# Reading a nanobody interface on a Dermabacter DUF2087 protein

The target is a DUF2087 domain-containing protein from Dermabacter, and the sequence used here may be just one domain of it.

Target sequence: MTATAHARNTDPHTSHEAAATVKVTRNRLALLTFIKTSMPRQFTDKQLVAAYTKAQGRPGVPEQAESGIRTRRKELADANLLHNIGTVRNGRRPEQLWEVAA

The binder is a nanobody (VHH), and numbering runs sequentially along each chain.

Starting nanobody: EVQLVESGGGLVQPGGSLRLSCAASDYTLSYGFMGWYRQAPGKGREFVAAILGRVIKEYADSVKGRFTISRDNSKNTVYLQMNSLRAEDTAVYYCAAPSEDDVDTDYWGQGTQVTVSS

Here is the predicted structure of the unmutated complex.
């Protein structure tokens, strides 16, 4: 039987994990690309979400929900692809300031 | 319809190398995503490596430094160069591309067997 029989997202053993991994990984790499090409050197999550949401739908900028963008940014930081470089004041709470790791 | 066809698997000794290919049809790699996944017997599929666009790549920790993902847009093909192979790399390797709709399954190839055994 061909691998096509295993490609359905409804396969209970692997379908949800596989589907989430493919699109989540695509979204994470798309976010990193967007950060490197379209964001200022230093940015906050609010700035990232606003800029990405304005640009999404263009080639290479797949749609992502605001919570997804924040989660993908956290994953990039956990992987040491983004560094926290301090905070900026933004209302009641400071916001974390990020930049691409060297 | 998007079709993905893996090739290049085989039997190899520990420390050996293999190069896997994923040929895509009806899917443009030059601005798209392609990932490699593997499934060992009795386990779920796990992420191995991915490429987006020309240069953005990600690897699972277990393969960093040993595996290299690359692409050839003229052949609409993505490669996985696997060096320093270990017994734990034994699996069926699949390439995958995201579907356009969240409710539809992603596109998967048929898989190619990689066996690392002395």
């Amino acid at each position: 039987m061909t691998a096509t029989a295993h490609a359905r997202n409804t396969d209970p053993h692997t379908s949800h994990e596989a589907a989430a991994t493919v699109k989540v990984t695509r979204n994470r790499l798309a976010l990193l690309t967007f950060i490197k090409t379209s964001m200022p050197r230093q940015f906050t999550d609010k700035q990232l979400v606003a800029a990405y949401t304005k640009a999404q739908g263009r080639p290479g900028v797949p749609e992502q929900a605001e919570s997804g963008i924040r989660t993908r940014r956290k994953e990039l930081a956990d992987a040491n692809l983004l560094h926290n470089i301090g905070t900026v004041r933004n209302g009641r709470r400071p916001e974390q300031l990020w930049e691409v790791a060297a | 319809e998007v079709q993905l066809v893996e090739s290049g698997g085989g039997l190899v000794q520990p420390g050996g190398s293999l190069r896997l290919s994923c040929a895509a049809s009806d899917y443009t790699l030059s601005y798209g995503f392609m990932g490699w996944y593997r499934q060992a017997p009795g386990k779920g599929r796990e992420f191995v490596a991915a490429i987006l666009g020309r240069v953005i790549k990600e690897y699972a920790d277990s393969v960093k430094g040993r595996f290299t993902i690359s692409r050839d847009n003229s052949k609409n093909t993505v490669y996985l160069q696997m060096n320093s192979l270990r017994a734990e790399d034994t699996a069926v390797y699949y390439c995958a591309a995201p579907s356009e709709d969240d409710v539809d399954t992603d596109y998967w190839g048929q898989g190619t067997q990689v066996t690392v055994s002395s």

The site is mostly helical, with the target's nonpolar V22 and L29 set among polar T25 and positively charged K23, R26 and R28. The nanobody meets it with its three CDR loops and part of its framework. Each step changes the current lead, which is initially the starting nanobody. All structures and binding effects here are computed, not measured, and may be mistaken.

## Step 1

Q: True or false: F33Y+D106V makes little difference to predicted binding.

A: False; it deteriorates. In CDR1, Y33 keeps phenylalanine's contacts with target T25, R26 and L29 but loses V22. In CDR3, V106 touches target A19 and V22 but cannot make aspartate's salt bridge to K23. The nanobody shifts, and its S99 loses a hydrogen bond to that same lysine. Leaving K23 without these partners may be the cost, though neither change is tested alone.

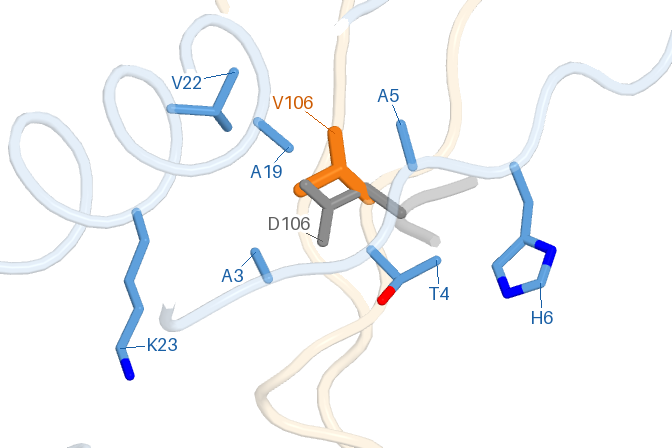
D106V near target A19, V22 and K23, with the old side chain in gray, the new one in orange and target residues in blue. Here and below, any dashes link polar atoms that lie close in one sampled model; the text follows the consensus of the predictions, so the two can differ.

## Step 2

Q: Is G53P+T105K+D106L a good idea or a bad idea for binding?

A: A bad idea; predicted binding drops steeply, and no reliable bound structure emerges. G53 in CDR2 has no steady contact, but proline would restrict its backbone. T105 lies against target A7 and R8, and leucine at 106 cannot pair with target K23. The blame cannot be divided.

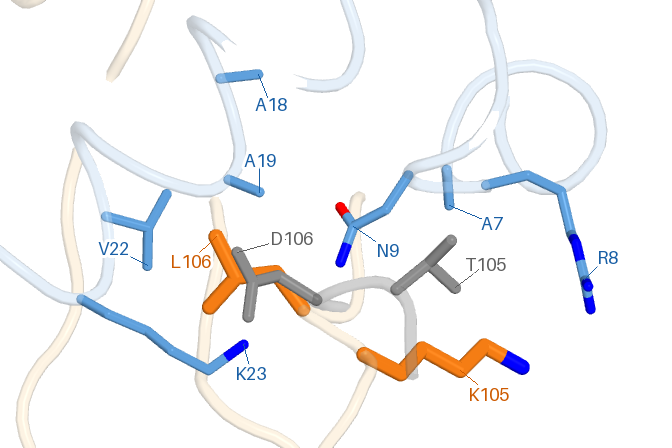
D106L and T105K, overlaid on the earlier pose, near target A7, R8, V22 and K23.

## Step 3

Q: What does F33L+I56W+T105D do to predicted affinity?

A: Reduces it greatly, leaving the nanobody's placement uncertain. Leucine removes the ring that covers target V22, T25, R26 and L29. Tryptophan adds bulk where CDR2's I56 meets target L29, and aspartate adds charge at 105. Any of these could contribute.

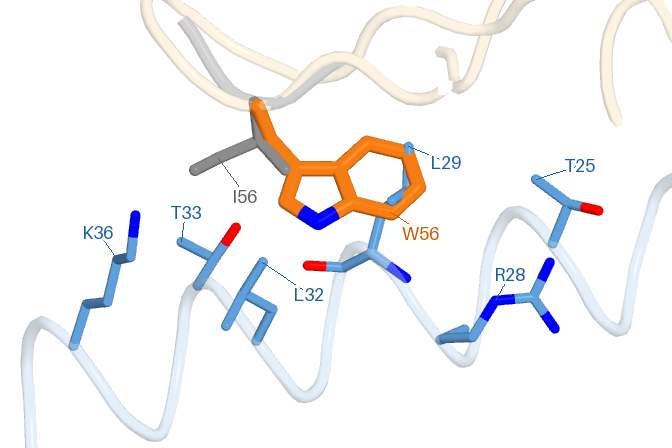
I56W, overlaid on the earlier pose, near target L29, L32 and T33.

## Step 4

Q: True or false: L52N+S99A barely alters computed binding.

A: False; it improves, and this becomes the current lead. In CDR2, L52 rests against target L29 and A30. N52 keeps the L29 contact and adds hydrogen bonds to that residue's backbone and to target T33. Nearby, the nanobody's R54 reaches T33, and its I56 moves from L29 to L32.

In CDR3, A99 gives up serine's hydrogen bond to target K23. Asparagine's fit to the polar groups on the helix is a plausible source of the gain, but the changes arrive together.

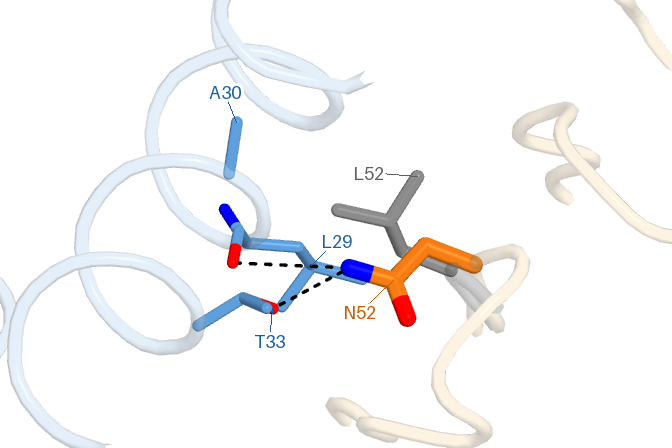
L52N near target L29, A30 and T33, with the old binder overlaid on the new pose.

## Step 5

Q: F33I: good idea or bad idea?

A: Bad idea; modelled binding falls sharply, with no dependable pose. This time position 33 changes alone. Isoleucine is hydrophobic too, but it branches close to the backbone and probably cannot spread across target V22, T25, R26 and L29 as a flat ring does.

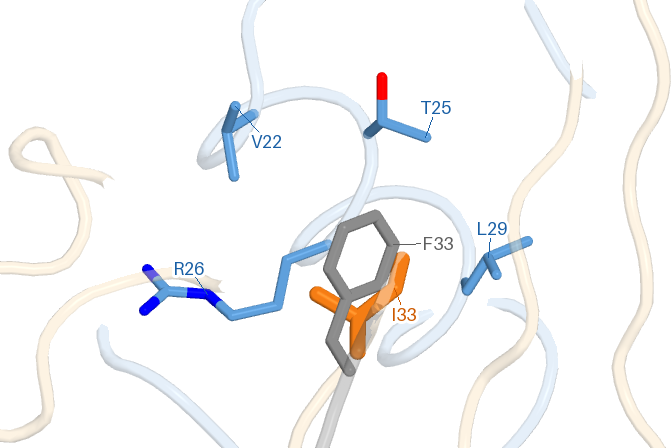
F33I, overlaid on the earlier pose, near target V22, T25, R26 and L29.

## Step 6

Q: What does I56Y do to expected affinity?

A: Lowers it. I56 sits against target L32 and T33, while Y56 touches L29 and T33. Trading one leucine for another does not clearly explain the loss, although a compact aliphatic side chain may fit here better than a large ring.

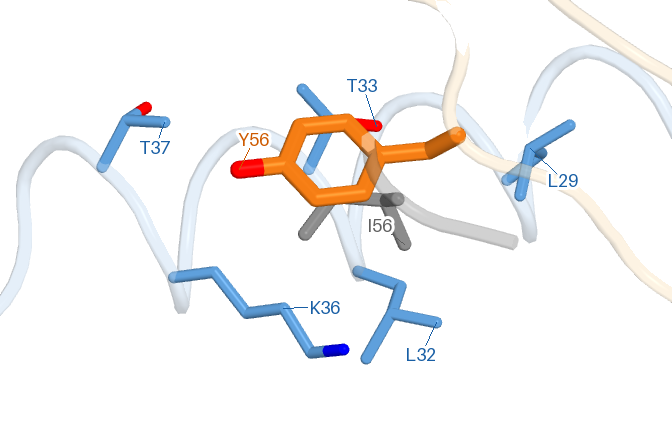
I56Y near target L29, L32 and T33.

## Step 7

Q: True or false: predicted binding is much the same after F33I+R54G+P98V.

A: False; it deteriorates badly, and the complex cannot be modelled with confidence. F33I is already damaging alone, so little can be learned about the others. R54G removes the side chain touching target T33, and P98V replaces the CDR3 proline lying against target V22 and R26.

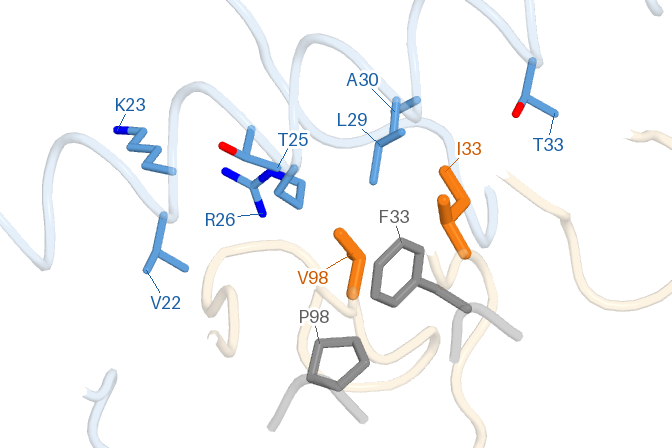
F33I and P98V near target V22, T25, R26 and L29.

## Step 8

Q: Is R54N a good or a bad idea for binding?

A: A bad one; predicted binding drops a long way. R54 leans on target T33, whereas the shorter N54 makes no lasting contact. Elsewhere, the nanobody's I56 regains target L29 and its D106 loses contact with K23. Arginine's reach may matter, but these modest differences do not fully explain so large a fall.

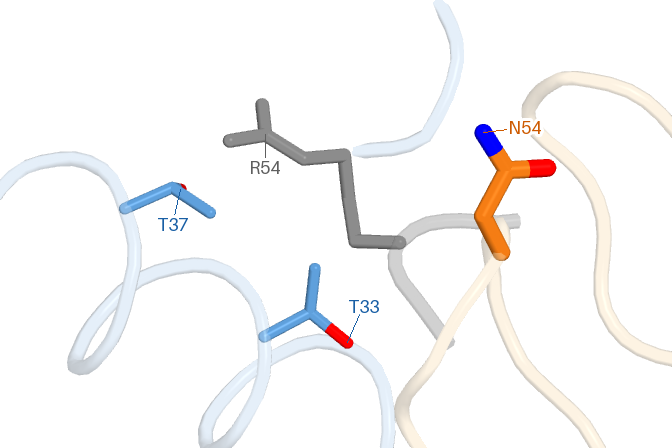
R54N near target T33 and T37.

## Step 9

Q: What does F33Y+V103E+T105K do to predicted affinity?

A: Raises it, making this the current lead. Y33 keeps a ring against target T25, R26 and L29 and adds a hydrogen bond to T25. In CDR3, V103 reaches target K23 through a backbone hydrogen bond, while E103 forms salt bridges with K23 and R26. Position 105 has no steady contact before or after.

As the nanobody resettles, framework Y37 also bonds to target T25, and I56 adds contact with L29. N52 loses its bond to the L29 backbone, and D106 its contact with K23. F33Y also appears in step 1, where an acid facing K23 is removed. The contrast suggests that pairing this charge matters, though no single change can take the credit.

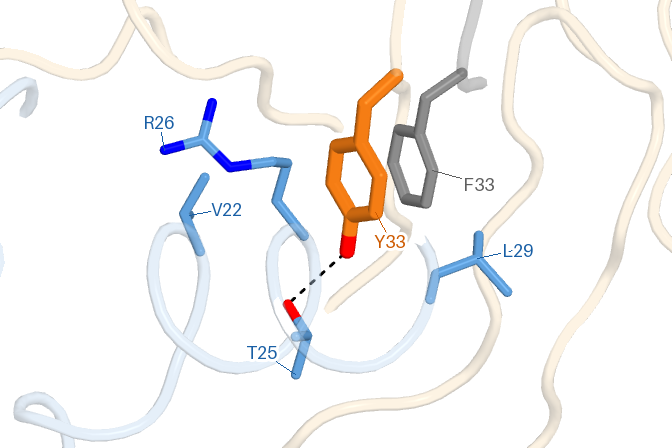
F33Y near target V22, T25, R26 and L29.

## Step 10

Q: True or false: E58K+K105P has little effect on modelled binding.

A: False; it becomes much weaker, with no trustworthy pose. E58 in CDR2 forms a salt bridge with target R28, so lysine there would set like charges face to face. K105 has no steady contact, but proline could distort CDR3. Either effect is plausible.

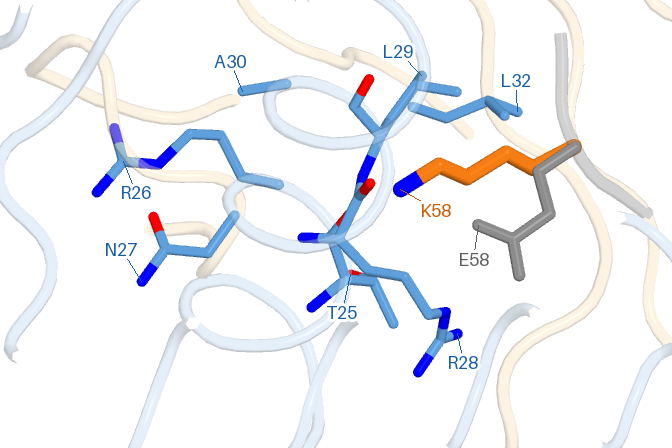
E58K, overlaid on the earlier pose, near target R28 and L29.

## Step 11

Q: K57M+D106F: good idea or bad idea?

A: Bad idea; computed binding drops heavily. Position 57 in CDR2 only grazes target L29 either way. D106 touches target V22 and hydrogen-bonds to N9, while F106 loses that bond and spreads over V22, K23 and R26.

The nanobody moves and picks up contacts with target A18 and K36, but its P98 loses V22 and R26, and its R54 loses T33. The new ring may gain its surface by displacing more useful contacts.

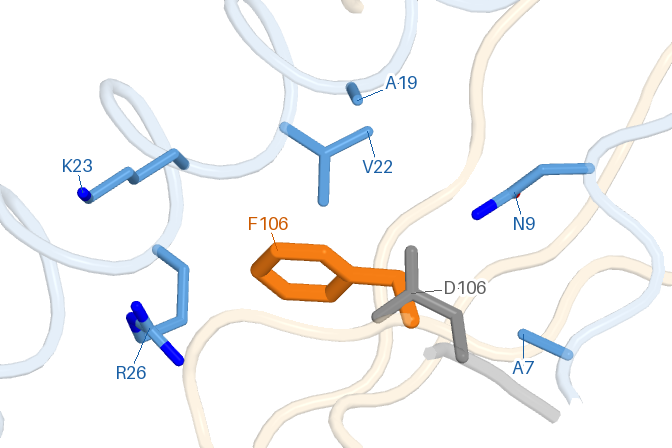
D106F near target N9, V22, K23 and R26.

## Step 12

Q: What does Y33I+I51L+Y107L do to expected affinity?

A: Cuts it severely, and no convincing complex forms in the model. Y33I removes both the ring and its hydrogen bond to target T25. I51 only brushes target L29 and Y107 has no steady contact, so step 5 makes position 33 the leading suspect.

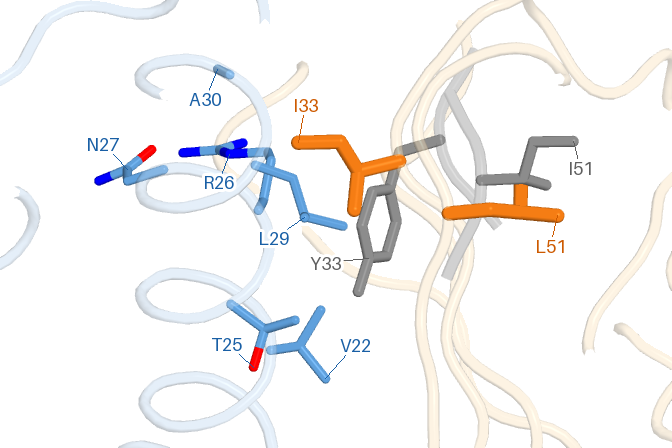
Y33I and I51L near target T25, R26 and L29.

## Step 13

Q: True or false: N52D+P98L leaves predicted binding nearly unchanged.

A: False; it worsens greatly, and the pose is unresolved. N52 hydrogen-bonds to target T33 beside nonpolar L29, and aspartate would bring a charge there while removing a hydrogen-bond donor. Leucine at 98 replaces a compact, rigid contact with target V22 and R26. The effects cannot be separated.

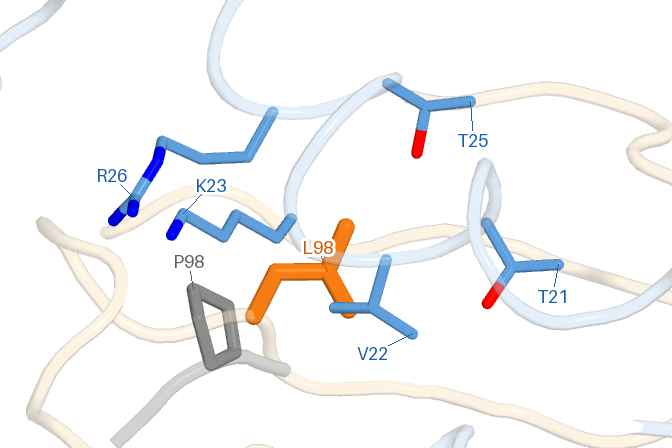
P98L, overlaid on the earlier pose, near target V22, K23 and R26.

## Step 14

Q: Is I51F+P98Y+K105I a good idea or a bad idea?

A: A bad idea; modelled binding plunges, without a credible pose. I51 and K105 contribute little direct contact, though replacing them could affect the nanobody's own shape. Tyrosine at 98 is far larger than proline and may crowd target V22 and R26.

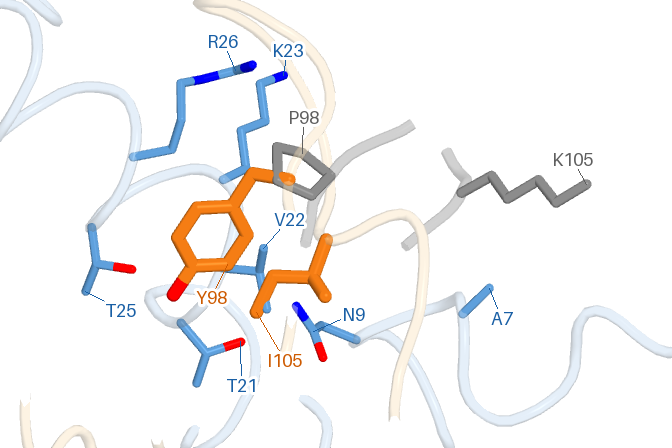
P98Y and K105I, overlaid on the earlier pose, near target V22, K23 and R26.

## Step 15

Q: What does I56T+K57S+P98E do to computed affinity?

A: Reduces it sharply, and the binding position becomes unclear. Threonine offers less nonpolar surface than I56, which now spans target L29, L32 and T33. K57 has only a glancing contact to lose. Glutamate at 98 might suit target R26 in charge, but it removes proline's constraint on the loop.

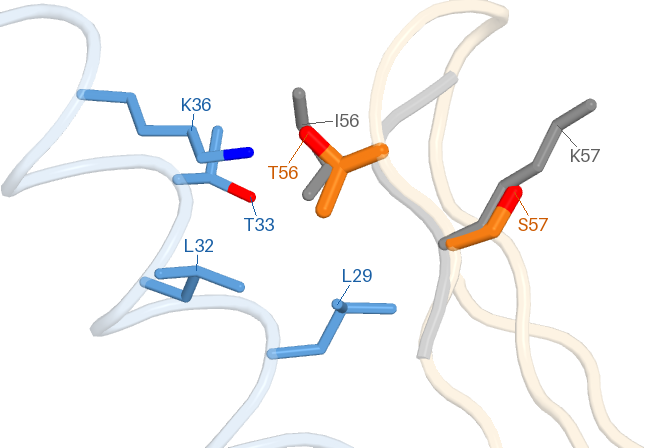
I56T and K57S, overlaid on the earlier pose, near target L29, L32 and T33.

## Step 16

Q: True or false: N52G+K105T+D106Y hardly moves predicted binding.

A: False; it falls steeply, with no reliable model of the complex. Glycine removes the side chain that touches target L29 and bonds to T33. Tyrosine at 106 puts a ring beside target V22, recalling step 11. K105T restores the starting residue at a position now without steady contact, making it a less likely cause.

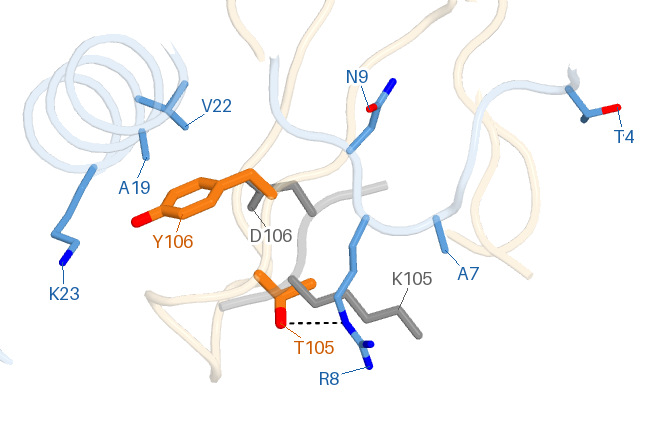
D106Y and K105T near target N9, V22 and K23.

## Step 17

Q: K57L+D106N+Y107G: good idea or bad idea for binding?

A: Bad idea; expected binding drops drastically, and the pose is in doubt. K57 and Y107 make little or no target contact, and asparagine is close in shape to D106, so the contacts explain little. Losing a negative charge near target K23, or loosening CDR3 with glycine, might be responsible.

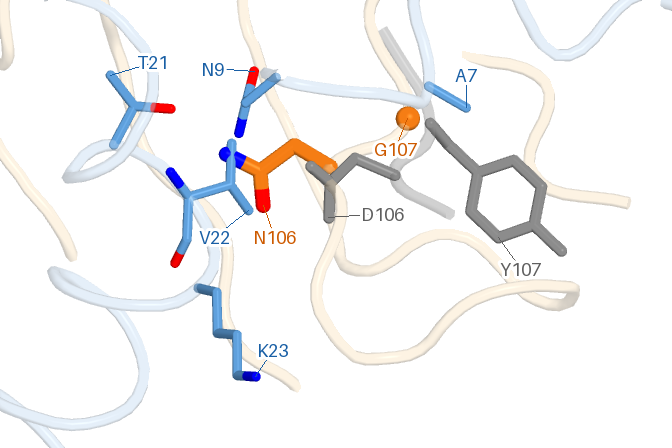
D106N and Y107G, overlaid on the earlier pose, near target N9, V22 and K23.

## Step 18

Q: What does P98D do to predicted affinity?

A: Lowers it substantially. D98 forms salt bridges with target K23 and R26, but it loses proline's contact with V22, and the nanobody shifts. E103 already serves those charges in the current lead, so another acid may add little. Proline's fit and rigidity seem more valuable, consistent with the losses whenever valine, leucine, tyrosine or glutamate replaces it.

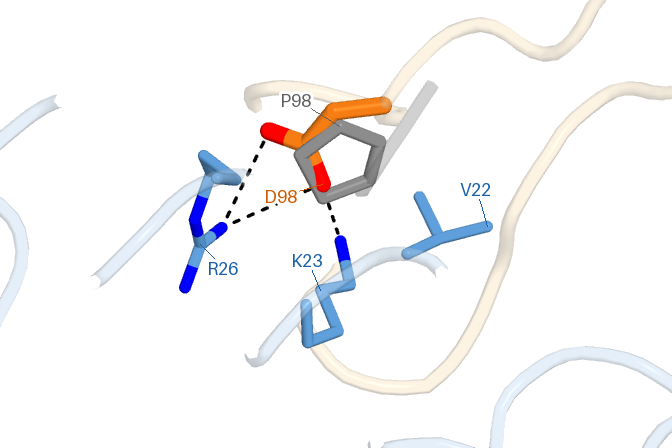
P98D near target V22, K23 and R26.

## Step 19

Q: True or false: E58L makes little difference to modelled binding.

A: False; it improves, and this becomes the current lead. Leucine gives up the salt bridge to target R28 but stays against that residue and adds contact with L29. An exposed salt bridge can be worth little because water competes for both charges. Covering L29 and the hydrocarbon stem of R28 probably pays better, without the repulsion that lysine could bring in step 10.

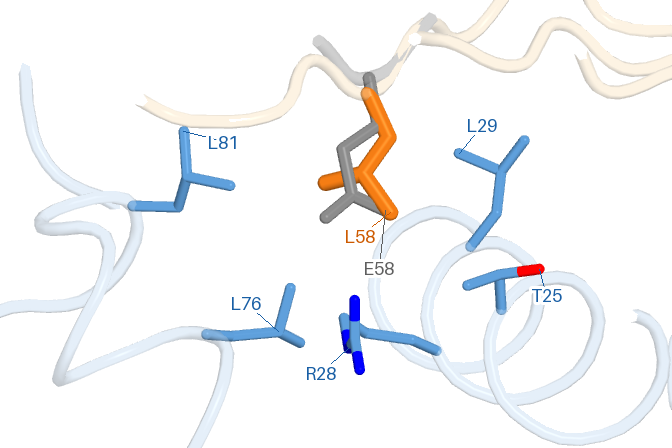
E58L near target T25, R28 and L29.

## The resulting design

The best design overall comes from step 19 and carries F33Y+L52N+E58L+S99A+V103E+T105K. It is predicted to bind far better than the starting nanobody, and its interface is modelled with confidence.

Final nanobody: EVQLVESGGGLVQPGGSLRLSCAASDYTLSYGYMGWYRQAPGKGREFVAAINGRVIKLYADSVKGRFTISRDNSKNTVYLQMNSLRAEDTAVYYCAAPAEDDEDKDYWGQGTQVTVSS

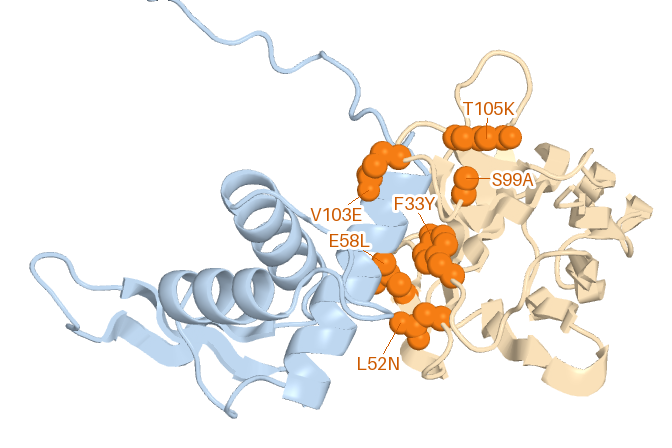
The whole final complex, with the target in pale blue, the nanobody in pale orange and side chains that differ from the start as orange spheres.

## What this target wants from a binder

The predictions favor an aromatic ring at nanobody position 33, lying across target V22, T25, R26 and L29. Tyrosine there also hydrogen-bonds to T25, as does framework Y37. Proline is favored at 98, where it joins Y37, D106 and W108 around target V22.

In CDR2, they favor compact hydrophobic side chains, with I56 against target L29, L32 and T33, and L58 against R28 and L29. The small polar N52 and the long R54 engage target T33. In CDR3, the acidic E103 pairs with target K23, and every variant replacing D106 fares worse. The cases for N52, E103, D106 and tyrosine over phenylalanine at 33 rest on combined changes, so they are less certain.

The predictions argue against aliphatic residues at 33, replacing P98, shortening R54, a large ring at 56 and, more tentatively, a positive charge facing target R28. A salt bridge alone is a poor guide: predicted binding falls when position 98 trades nonpolar contact for charge pairing, and rises when position 58 makes the opposite trade.